# Shaping an antibody interface against HopJ

The target was HopJ, a bacterial type III effector protein. Its site was a largely helical surface with adjoining loops, mixing hydrophobic and polar side chains.

Target sequence: MAQSLLAQLKDGSAKFADVLAFIEARYQHTPTAFQNGTQLNAATENQGSAKVFSFAKIEGLNAENTLSLFAEHYASVLATPEATDHQNIRQFMQNGWDGIKFEGDALTAR

Starting antibody Fv: VH: EVQLVESGGVLVKPGGSLKLSCAASGFTFDDYWMSWVRQTPEKRLEWVATITSFGDYTYYTDDVKGRFTVSRDNARNNLFLQMSHLRSEDTGIYYCSRNMFPYRPGFWGRGTTLTVSS VL: DIQMTQSPTSLSVSVGETVTITCRISENAKNYLAWYQQKEGKSPQLLVYAASKLADGVPSRFSGSGSGTQYSLKINSLQSEDFGNYYCQHHTIGSSTFGGGTKVEIK

This is the structural model for those sequences.
């Protein structure tokens, strides 16, 4: 259940490491390539983002709650709208789910 | 039945202050970014301000920075625009709008009219 | 610094005609572009988002197209309820710019 994790992200008590730990406790991760708008991610790249997007899809989260899972990294993007770091966050903000295409299942239930 | 109802627009002298309100209903208010957009008497649309879902970040057009403050009360489903140092060029119809990622344009309220005139 | 030029400023047309409105942007808008219709005395209503996607409930006679720095709204076989003002809009994170508007009126 993602509701308690989202509440901790809202009040600032959860960090990105806590999000990854929450997902890893419930799902087995298989490194998976995916496209996110113009950001191409090999199976050896950006697998934290692969976990977040896969988890959010499984849980049926809306775009804002999905972005909240990036925790302090989402906050960094919001504070620096002209920067070019965190491209997986910025690309999802631009394209939403329409820009996401996975080459396989990154998460399977434990 | 998404509804956005703006209020508070009146005639104000230059240099004055005013707070606009927008009451939201029919959707989960704190899932959405909210914006203020104004329409001039010449019918131009001008973005004014945007606030994130939780109110953590605000963004303003350059023209209003330092004069306008956008805020929200998620417990009561209200969006606000506090305006000060009003100028005649601030005259217009002020709309609140519900925005979504990915930059999906949103639902607009009915507007409230502000006139700044001596 | 973003310049948006919407053309034409006005059109005088008859029911049944096809209308094209163009929006040029000083930088690549990356299809983050919307079109709105505003009828007299009403607030703007979304027609098209993401350059080419029709909003729910919008008649299929409306279509959006374009990429990069130039985008268009097309109204096939204009109906009497289509008269009004049309605006394009480009978004960035927490910011947006509108075109100057196009008035579509009865000839």
């Amino acid at each position: 259940m993602a509701q308690s994790l989202l509440a901790q992200l809202k009040d600032g008590s959860a960090k990105f490491a806590d999000v990854l730990a929450f997902i890893e406790a419930r799902y087995q991760h298989t490194p998976t390539a995916f496209q996110n708008g113009t950001q191409l991610n090999a199976a050896t790249e950006n697998q934290g983002s692969a976990k977040v997007f896969s988890f959010a899809k499984i849980e049926g989260l809306n775009a804002e709650n999905t972005l909240s899972l990036f925790a302090e990294h989402y906050a960094s993007v919001l504070a620096t709208p002209e920067a070019t770091d965190h491209q997986n966050i910025r690309q999802f903000m631009q394209n939403g789910w329409d820009g996401i295409k996975f080459e396989g299942d990154a998460l399977t239930a434990r | 039945e998404v509804q956005l109802v703006e209020s508070g627009g009146v005639l104000v002298k230059p240099g004055g202050s005013l707070k606009l309100s927008c009451a939201a209903s029919g959707f989960t208010f704190d899932d959405y970014w909210m914006s203020w957009v104004r329409q001039t008497p010449e019918k131009r649309l001008e973005w004014v301000a945007t606030i994130t879902s939780f109110g953590d970040y605000t963004y303003y057009t350059d023209d209003v920075k330092g004069r306008f403050t956008v805020s929200r009360d998620n417990a009561r489903n209200n969006l606000f625009l506090q305006m000060s140092h009003l100028r005649s060029e601030d005259t217009g119809i002020y709309y609140c709008s519900r925005n979504m990622f990915p930059y999906r344009p949103g639902f607009w309220g009915r507007g409230t009219t502000l006139t700044v005139s001596s | 610094d973003i310049q948006m030029t919407q053309s034409p400023t006005s059109l005088s047309v008859s029911v049944g005609e096809t209308v094209t409105i163009t929006c040029r942007i000083s930088e690549n808008a990356k299809n983050y572009l919307a079109w709105y219709q505003q009828k007299e005395g009403k607030s703007p209503q979304l027609l098209v988002y993401a350059a080419s996607k029709l909003a729910d409930g919008v008649p299929s006679r409306f279509s959006g197209s374009g990429s990069g720095t130039q985008y268009s709204l097309k109204i096939n076989s204009l109906q009497s309820e289509d008269f009004g003002n049309y605006y394009c809009q480009h978004h960035t994170i927490g910011s947006s710019t509108f075109g100057g508007g196009t008035k579509v009126e009865i000839k």

Binder residues are marked HC (heavy chain) or LC (light chain), each numbered sequentially rather than by an antibody scheme; unmarked residues belong to the target. Each step altered the parent sequence, meaning the best design so far. All structures and binding outcomes were computed predictions, not measurements.

## The Met93 patch and the Leu78 helix

Relative to the starting design, HC Y32S + Y103F strengthened the predicted association and became the parent sequence. Neither tyrosine nor serine at HC 32 contacted the target steadily. HC Tyr103 had rested against Met93 and Gln94, while phenylalanine, lacking the hydroxyl, kept only Met93. A nonpolar ring suits methionine, but neither substitution could be credited separately.

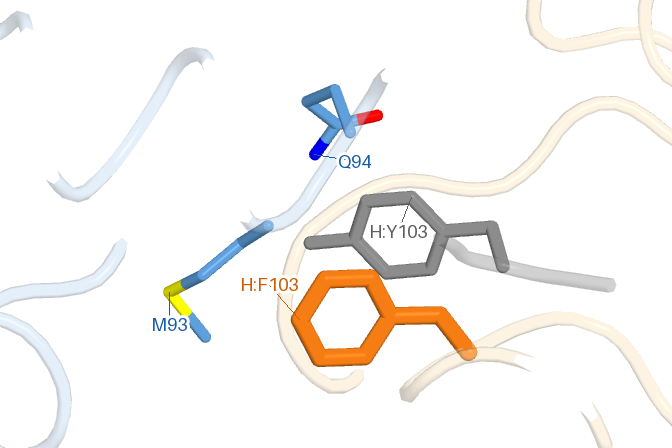
HC Y103F beside Met93 and Gln94, with the old side chain gray, the new one orange and target residues blue. Each close-up shows one of several predicted models, with close polar atoms joined by dashes; the discussion ignores those that don't recur across predictions.

Swapping in HC Y57R + LC K53R gave a much weaker predicted binder, with no reliable placement on the target. HC Tyr57 had hydrogen-bonded to the Ala75 backbone and lain against Leu78 and Ala79, while LC Lys53 had formed a salt bridge with Asp98. Arginine preserved the LC charge but was probably ill suited to the nonpolar surface facing HC 57.

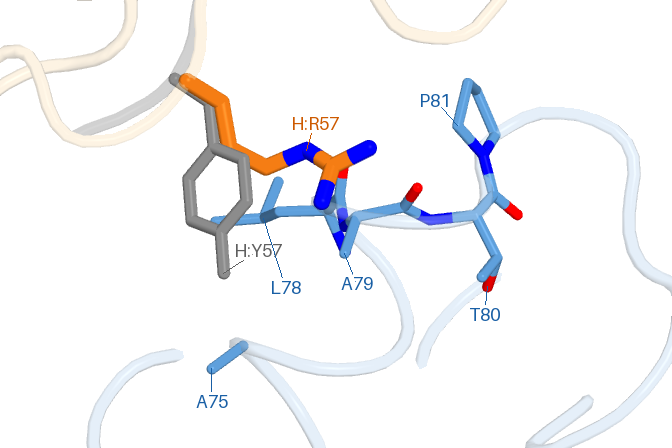
HC Y57R near Ala75, Leu78 and Ala79, overlaid on the parent's pose.

Once LC I93W was made, the binder was predicted to grip more tightly, and this substitution was carried forward. Isoleucine had reached Pro81 and Met93; the broader indole also covered Val77 and Leu78, probably burying more hydrophobic surface. The LC His91 backbone gained a hydrogen bond to Gln94.

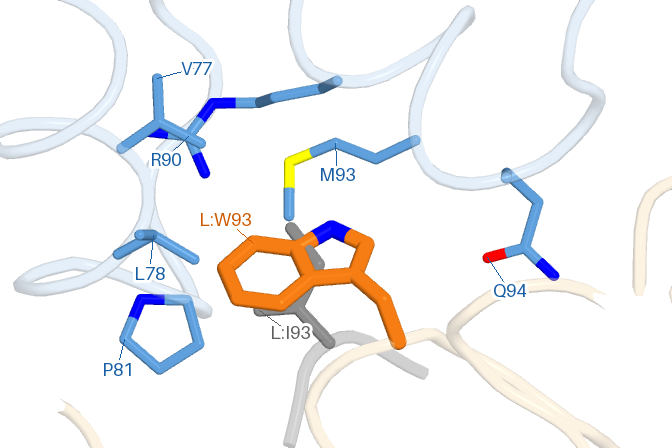
LC I93W among Val77, Leu78, Pro81 and Met93.

The HC F103R + LC T92H variant was expected to bind far less avidly than the parent sequence. HC Phe103 had leaned on Met93, and LC Thr92 had only grazed Gln94. The variant found no convincing pose. A charge beside methionine was a plausible cause, though the histidine might have contributed.

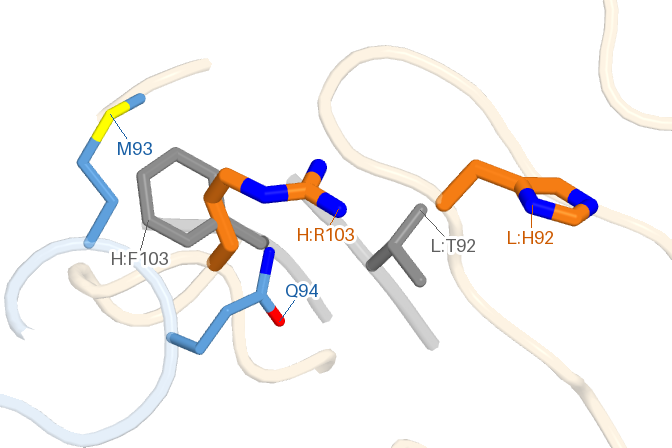
HC F103R + LC T92H near Met93 and Gln94.

Where HC T52L was made, predicted affinity fell sharply. Threonine had made no lasting contact, whereas leucine reached Leu78, and the LC His91 bond to Gln94 disappeared. The added hydrophobic contact did not explain the loss; perhaps the longer side chain crowded its neighbours.

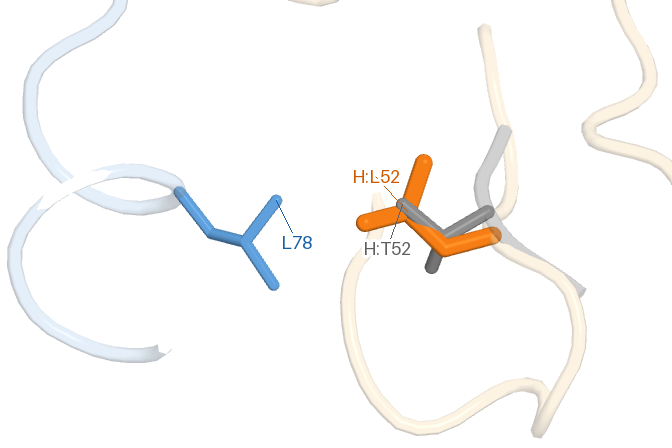
HC T52L beside Leu78.

Relative to the parent sequence, HC F103L weakened the modelled association. Leucine retained Met93 and added Gln94, but LC Trp93 lost touch with Leu78. A flat ring may have supported the surrounding packing better than a branched chain.

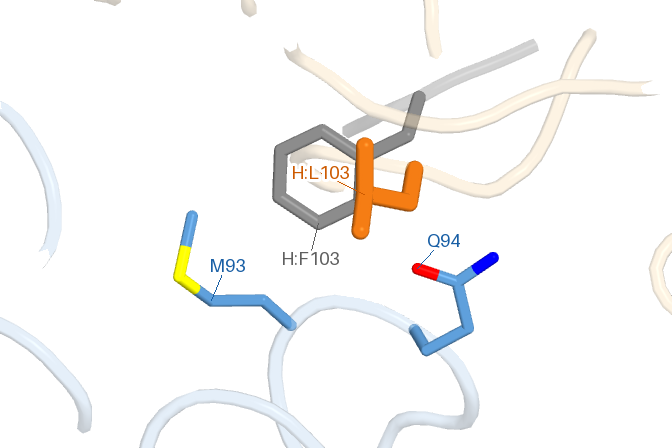
HC F103L against Met93 and Gln94.

## From Ala75 to Pro81

Introducing HC Y59R + LC K53D + LC G94V produced a far weaker predicted binder that could not be placed reliably. HC Tyr59 had hydrogen-bonded to the Leu78 backbone and touched Pro81, which LC Gly94 only brushed. Aspartate at LC 53 replaced the salt bridge to Asp98 with potential repulsion. Any of these changes could have been responsible.

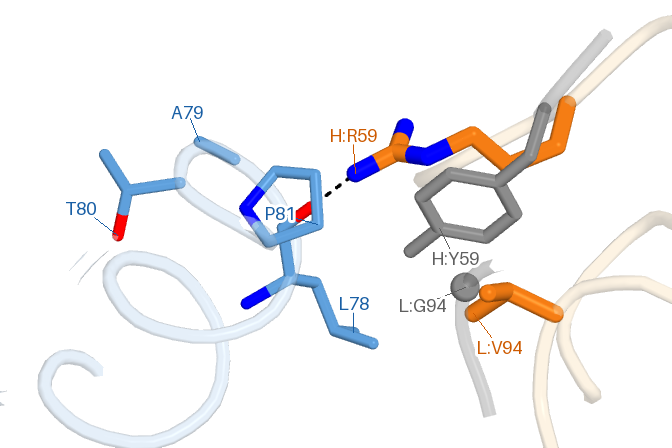
HC Y59R + LC G94V near Leu78 and Pro81.

With HC Y57L + LC Y32K in place, the predicted grip was much looser, and the pose was uncertain. The substitutions removed the HC ring lying along Ala75, Leu78 and Ala79, its backbone hydrogen bond, and the LC ring against Gln94. Losing these flat surfaces probably mattered, in unknown proportions.

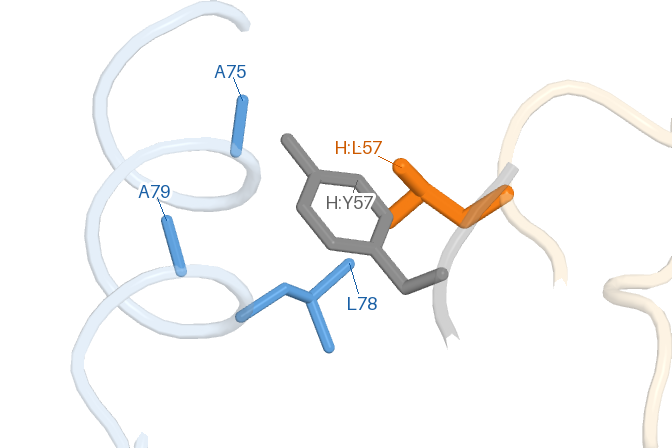
HC Y57L beside Ala75, Leu78 and Ala79.

The HC Y57F + LC A51I + LC W93P variant was likely to bind far less avidly. HC Phe57 preserved the tyrosine's packing without its hydrogen bond, and LC 51 stayed out of contact. LC Pro93 gave up the tryptophan's entire patch of Val77, Leu78, Pro81 and Met93, making it the likeliest culprit.

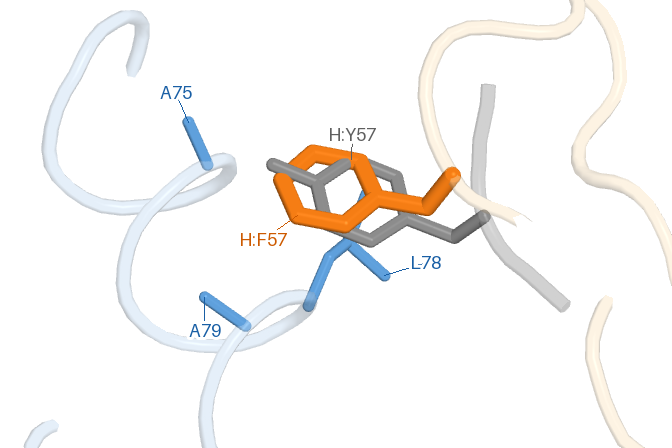
HC Y57F against Ala75, Leu78 and Ala79.

With LC W93I + G94S, computed affinity slipped. LC Ser94 settled against Pro81, but isoleucine held only Met93, and the LC His91 bond to Gln94 was lost. This agreed with the earlier advantage of a broad ring at LC 93.

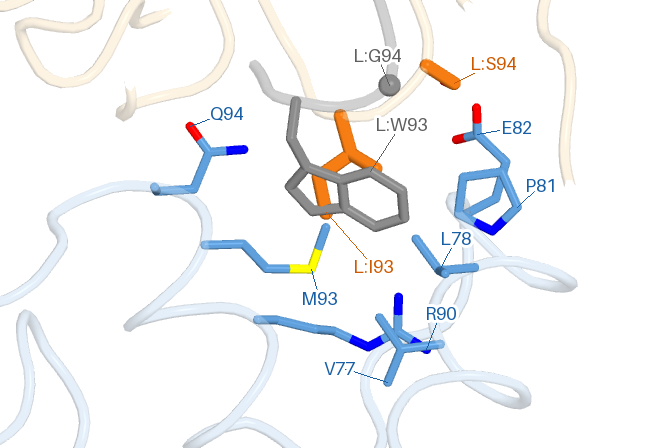
LC W93I + G94S near Val77, Leu78, Pro81 and Met93.

Compared with the parent sequence, HC Y57I greatly weakened the predicted association. Isoleucine kept Leu78 but lost Ala79 and both the packing and hydrogen bond at Ala75; the LC Lys53 salt bridge also vanished. Hydrophobicity alone appeared insufficient without a ring's reach along the helix.

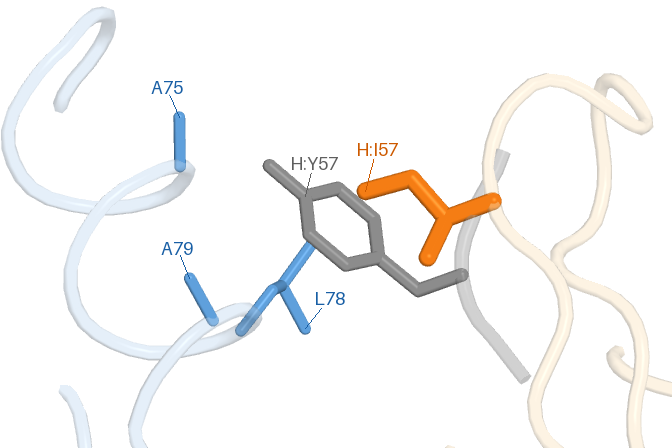
HC Y57I beside Ala75, Leu78 and Ala79.

## CDR-H2 and the Gln94 edge

Swapping in HC T52S + F103Y left a much weaker predicted binder. HC 52 still made no steady contact, and HC Tyr103 added Gln94 to Met93. However, the pose shifted: HC Trp33 left Met93, and HC Tyr57 lost Ala79 and its bond to Ala75. Threonine's methyl group may have helped brace the loop, although neither substitution was isolated here.

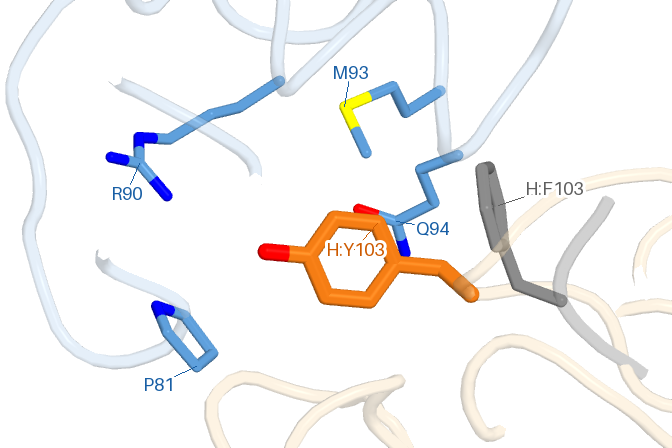
HC F103Y near Met93 and Gln94.

Once HC T52V + G55M + Y57F was made, the modelled grip tightened, giving a new parent sequence. HC Val52, similar in shape to threonine, lightly touched Glu64, Tyr74 and Leu78. Where glycine had made no steady contact, HC Met55 lay against Gly12 and formed a backbone-to-backbone hydrogen bond with Lys10. HC Phe57 kept the ring's packing, so the hydroxyl was dispensable in this setting.

The pose shifted, creating a salt bridge from HC Asp31 to Lys10 while sacrificing the LC bonds to Asp98 and Gln94. The gain belonged to the combination.

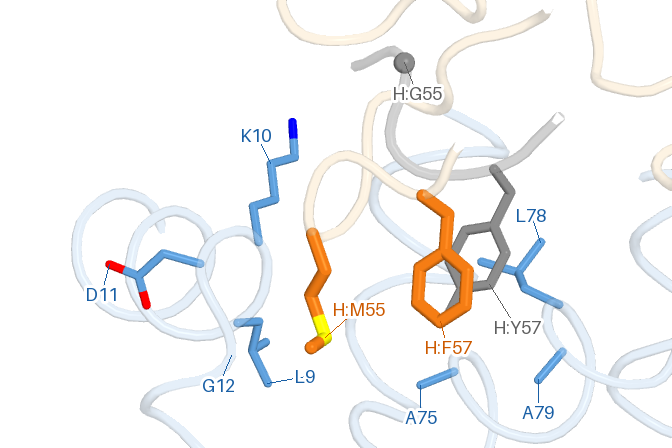
HC G55M + Y57F near Lys10, Gly12, Ala75, Leu78 and Ala79.

The HC D56S + LC Y32W variant was expected to bind about as well as the parent sequence, and was not kept. HC 56 remained out of steady contact, and tryptophan covered Gln94 as tyrosine had, suggesting that either ring could serve. The HC Asp31 salt bridge disappeared without an evident net cost.

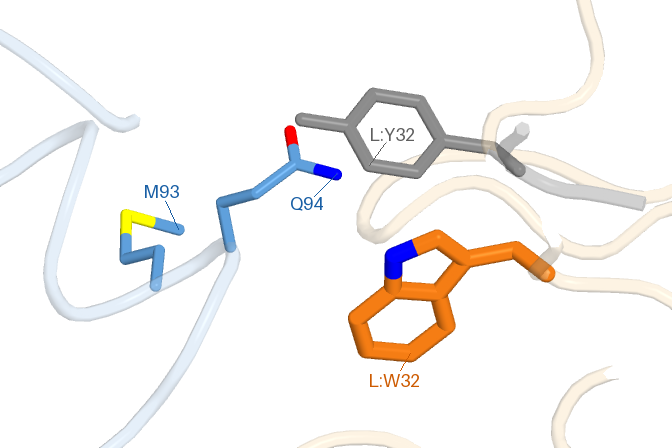
LC Y32W near Met93 and Gln94.

Where HC F101V was made, predicted affinity was preserved, and the parent sequence stayed. Phenylalanine had contacted Ala63, Met93 and Gly96, while valine merely skimmed Ala63 and Glu64. New contacts from HC Val52 to Leu78 and HC Pro102 to Gln94 may have compensated.

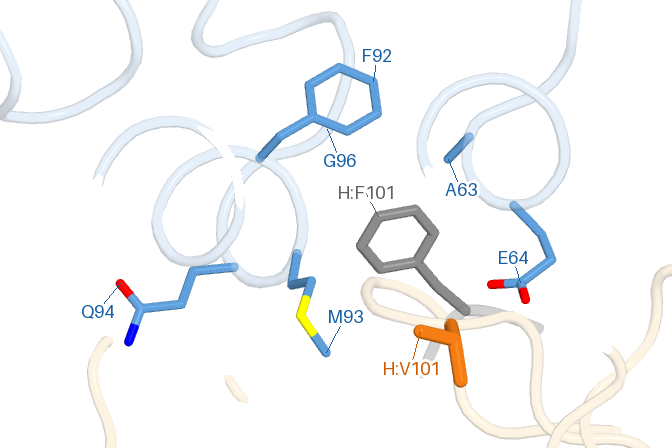
HC F101V near Ala63, Glu64, Met93 and Gly96.

Relative to the parent sequence, HC F103Y left the predicted association essentially unchanged and was not adopted. Tyrosine traded packing on Met93 for Gln94, Asn95, Gly96 and Asp98, with hydrogen bonds to Asp98 and, through its backbone, to Met93. Such bonds may only have repaid the cost of displacing water. The result also cautioned against blaming this hydroxyl alone for earlier differences.

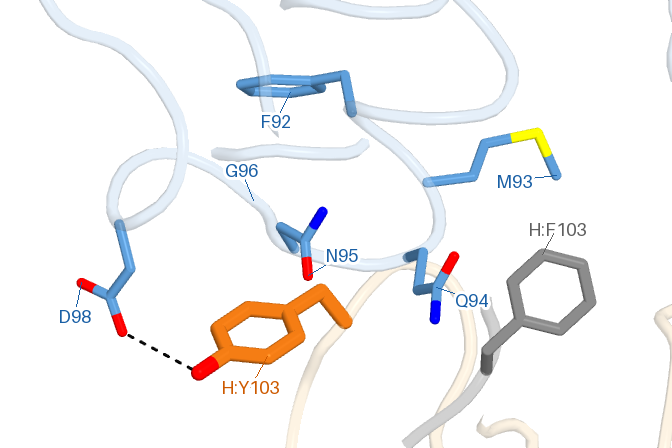
HC F103Y near Met93, Gln94 and Asp98, with the parent overlaid on the variant's pose.

Swapping in HC F54L yielded a weaker predicted binder. Phenylalanine had spanned Lys10, Ser68, Ala71, Tyr74, Ala75 and Leu78; leucine kept Lys10 but otherwise met polar Glu64 and Asn65. HC Met55 moved from Gly12 to Tyr74 and Leu78, and the HC Asp31 salt bridge broke. The ring probably filled this hollow better.

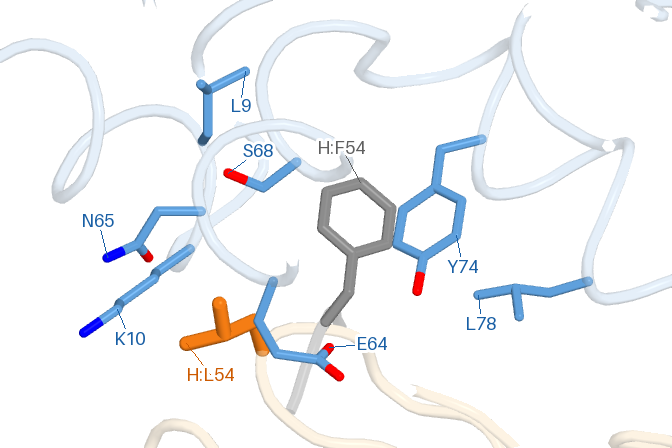
HC F54L among Lys10, Glu64, Asn65, Ser68, Tyr74 and Leu78.

## What the target wanted

The best design carried HC Y32S + T52V + G55M + Y57F + Y103F and LC I93W. It had a confidently modelled interface and was predicted to bind far better than the start.

Final sequence: VH: EVQLVESGGVLVKPGGSLKLSCAASGFTFDDSWMSWVRQTPEKRLEWVATIVSFMDFTYYTDDVKGRFTVSRDNARNNLFLQMSHLRSEDTGIYYCSRNMFPFRPGFWGRGTTLTVSS VL: DIQMTQSPTSLSVSVGETVTITCRISENAKNYLAWYQQKEGKSPQLLVYAASKLADGVPSRFSGSGSGTQYSLKINSLQSEDFGNYYCQHHTWGSSTFGGGTKVEIK

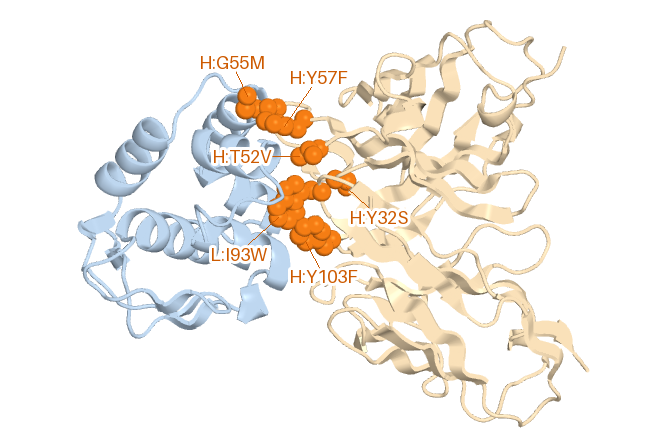
The final complex, with the target pale blue, the binder pale orange and side chains differing from the start as orange spheres.

The predictions favored aromatic coverage of the surface around Leu78 and Met93: tryptophan at LC 93, phenylalanine at HC 54, and phenylalanine or tyrosine at HC 57 and HC 103. Aliphatic side chains did worse at each. HC 52 suited compact, β-branched threonine or valine, and methionine at HC 55 reached toward Lys10 and Gly12 as part of a favorable combination.

Polar contacts framed this core, with HC Asp31 meeting Lys10 and Asn62, HC Trp33 and HC Ser53 bonding to Glu64, and HC Tyr59 bonding to the Leu78 backbone. HC 101 tolerated valine, and LC 32 appeared to accept tryptophan.

The predictions argued against leucine at HC 52 and against shrinking LC 93. Charges in place of the rings at HC 57, HC 59, HC 103 or LC 32 also fared poorly, though always alongside other substitutions.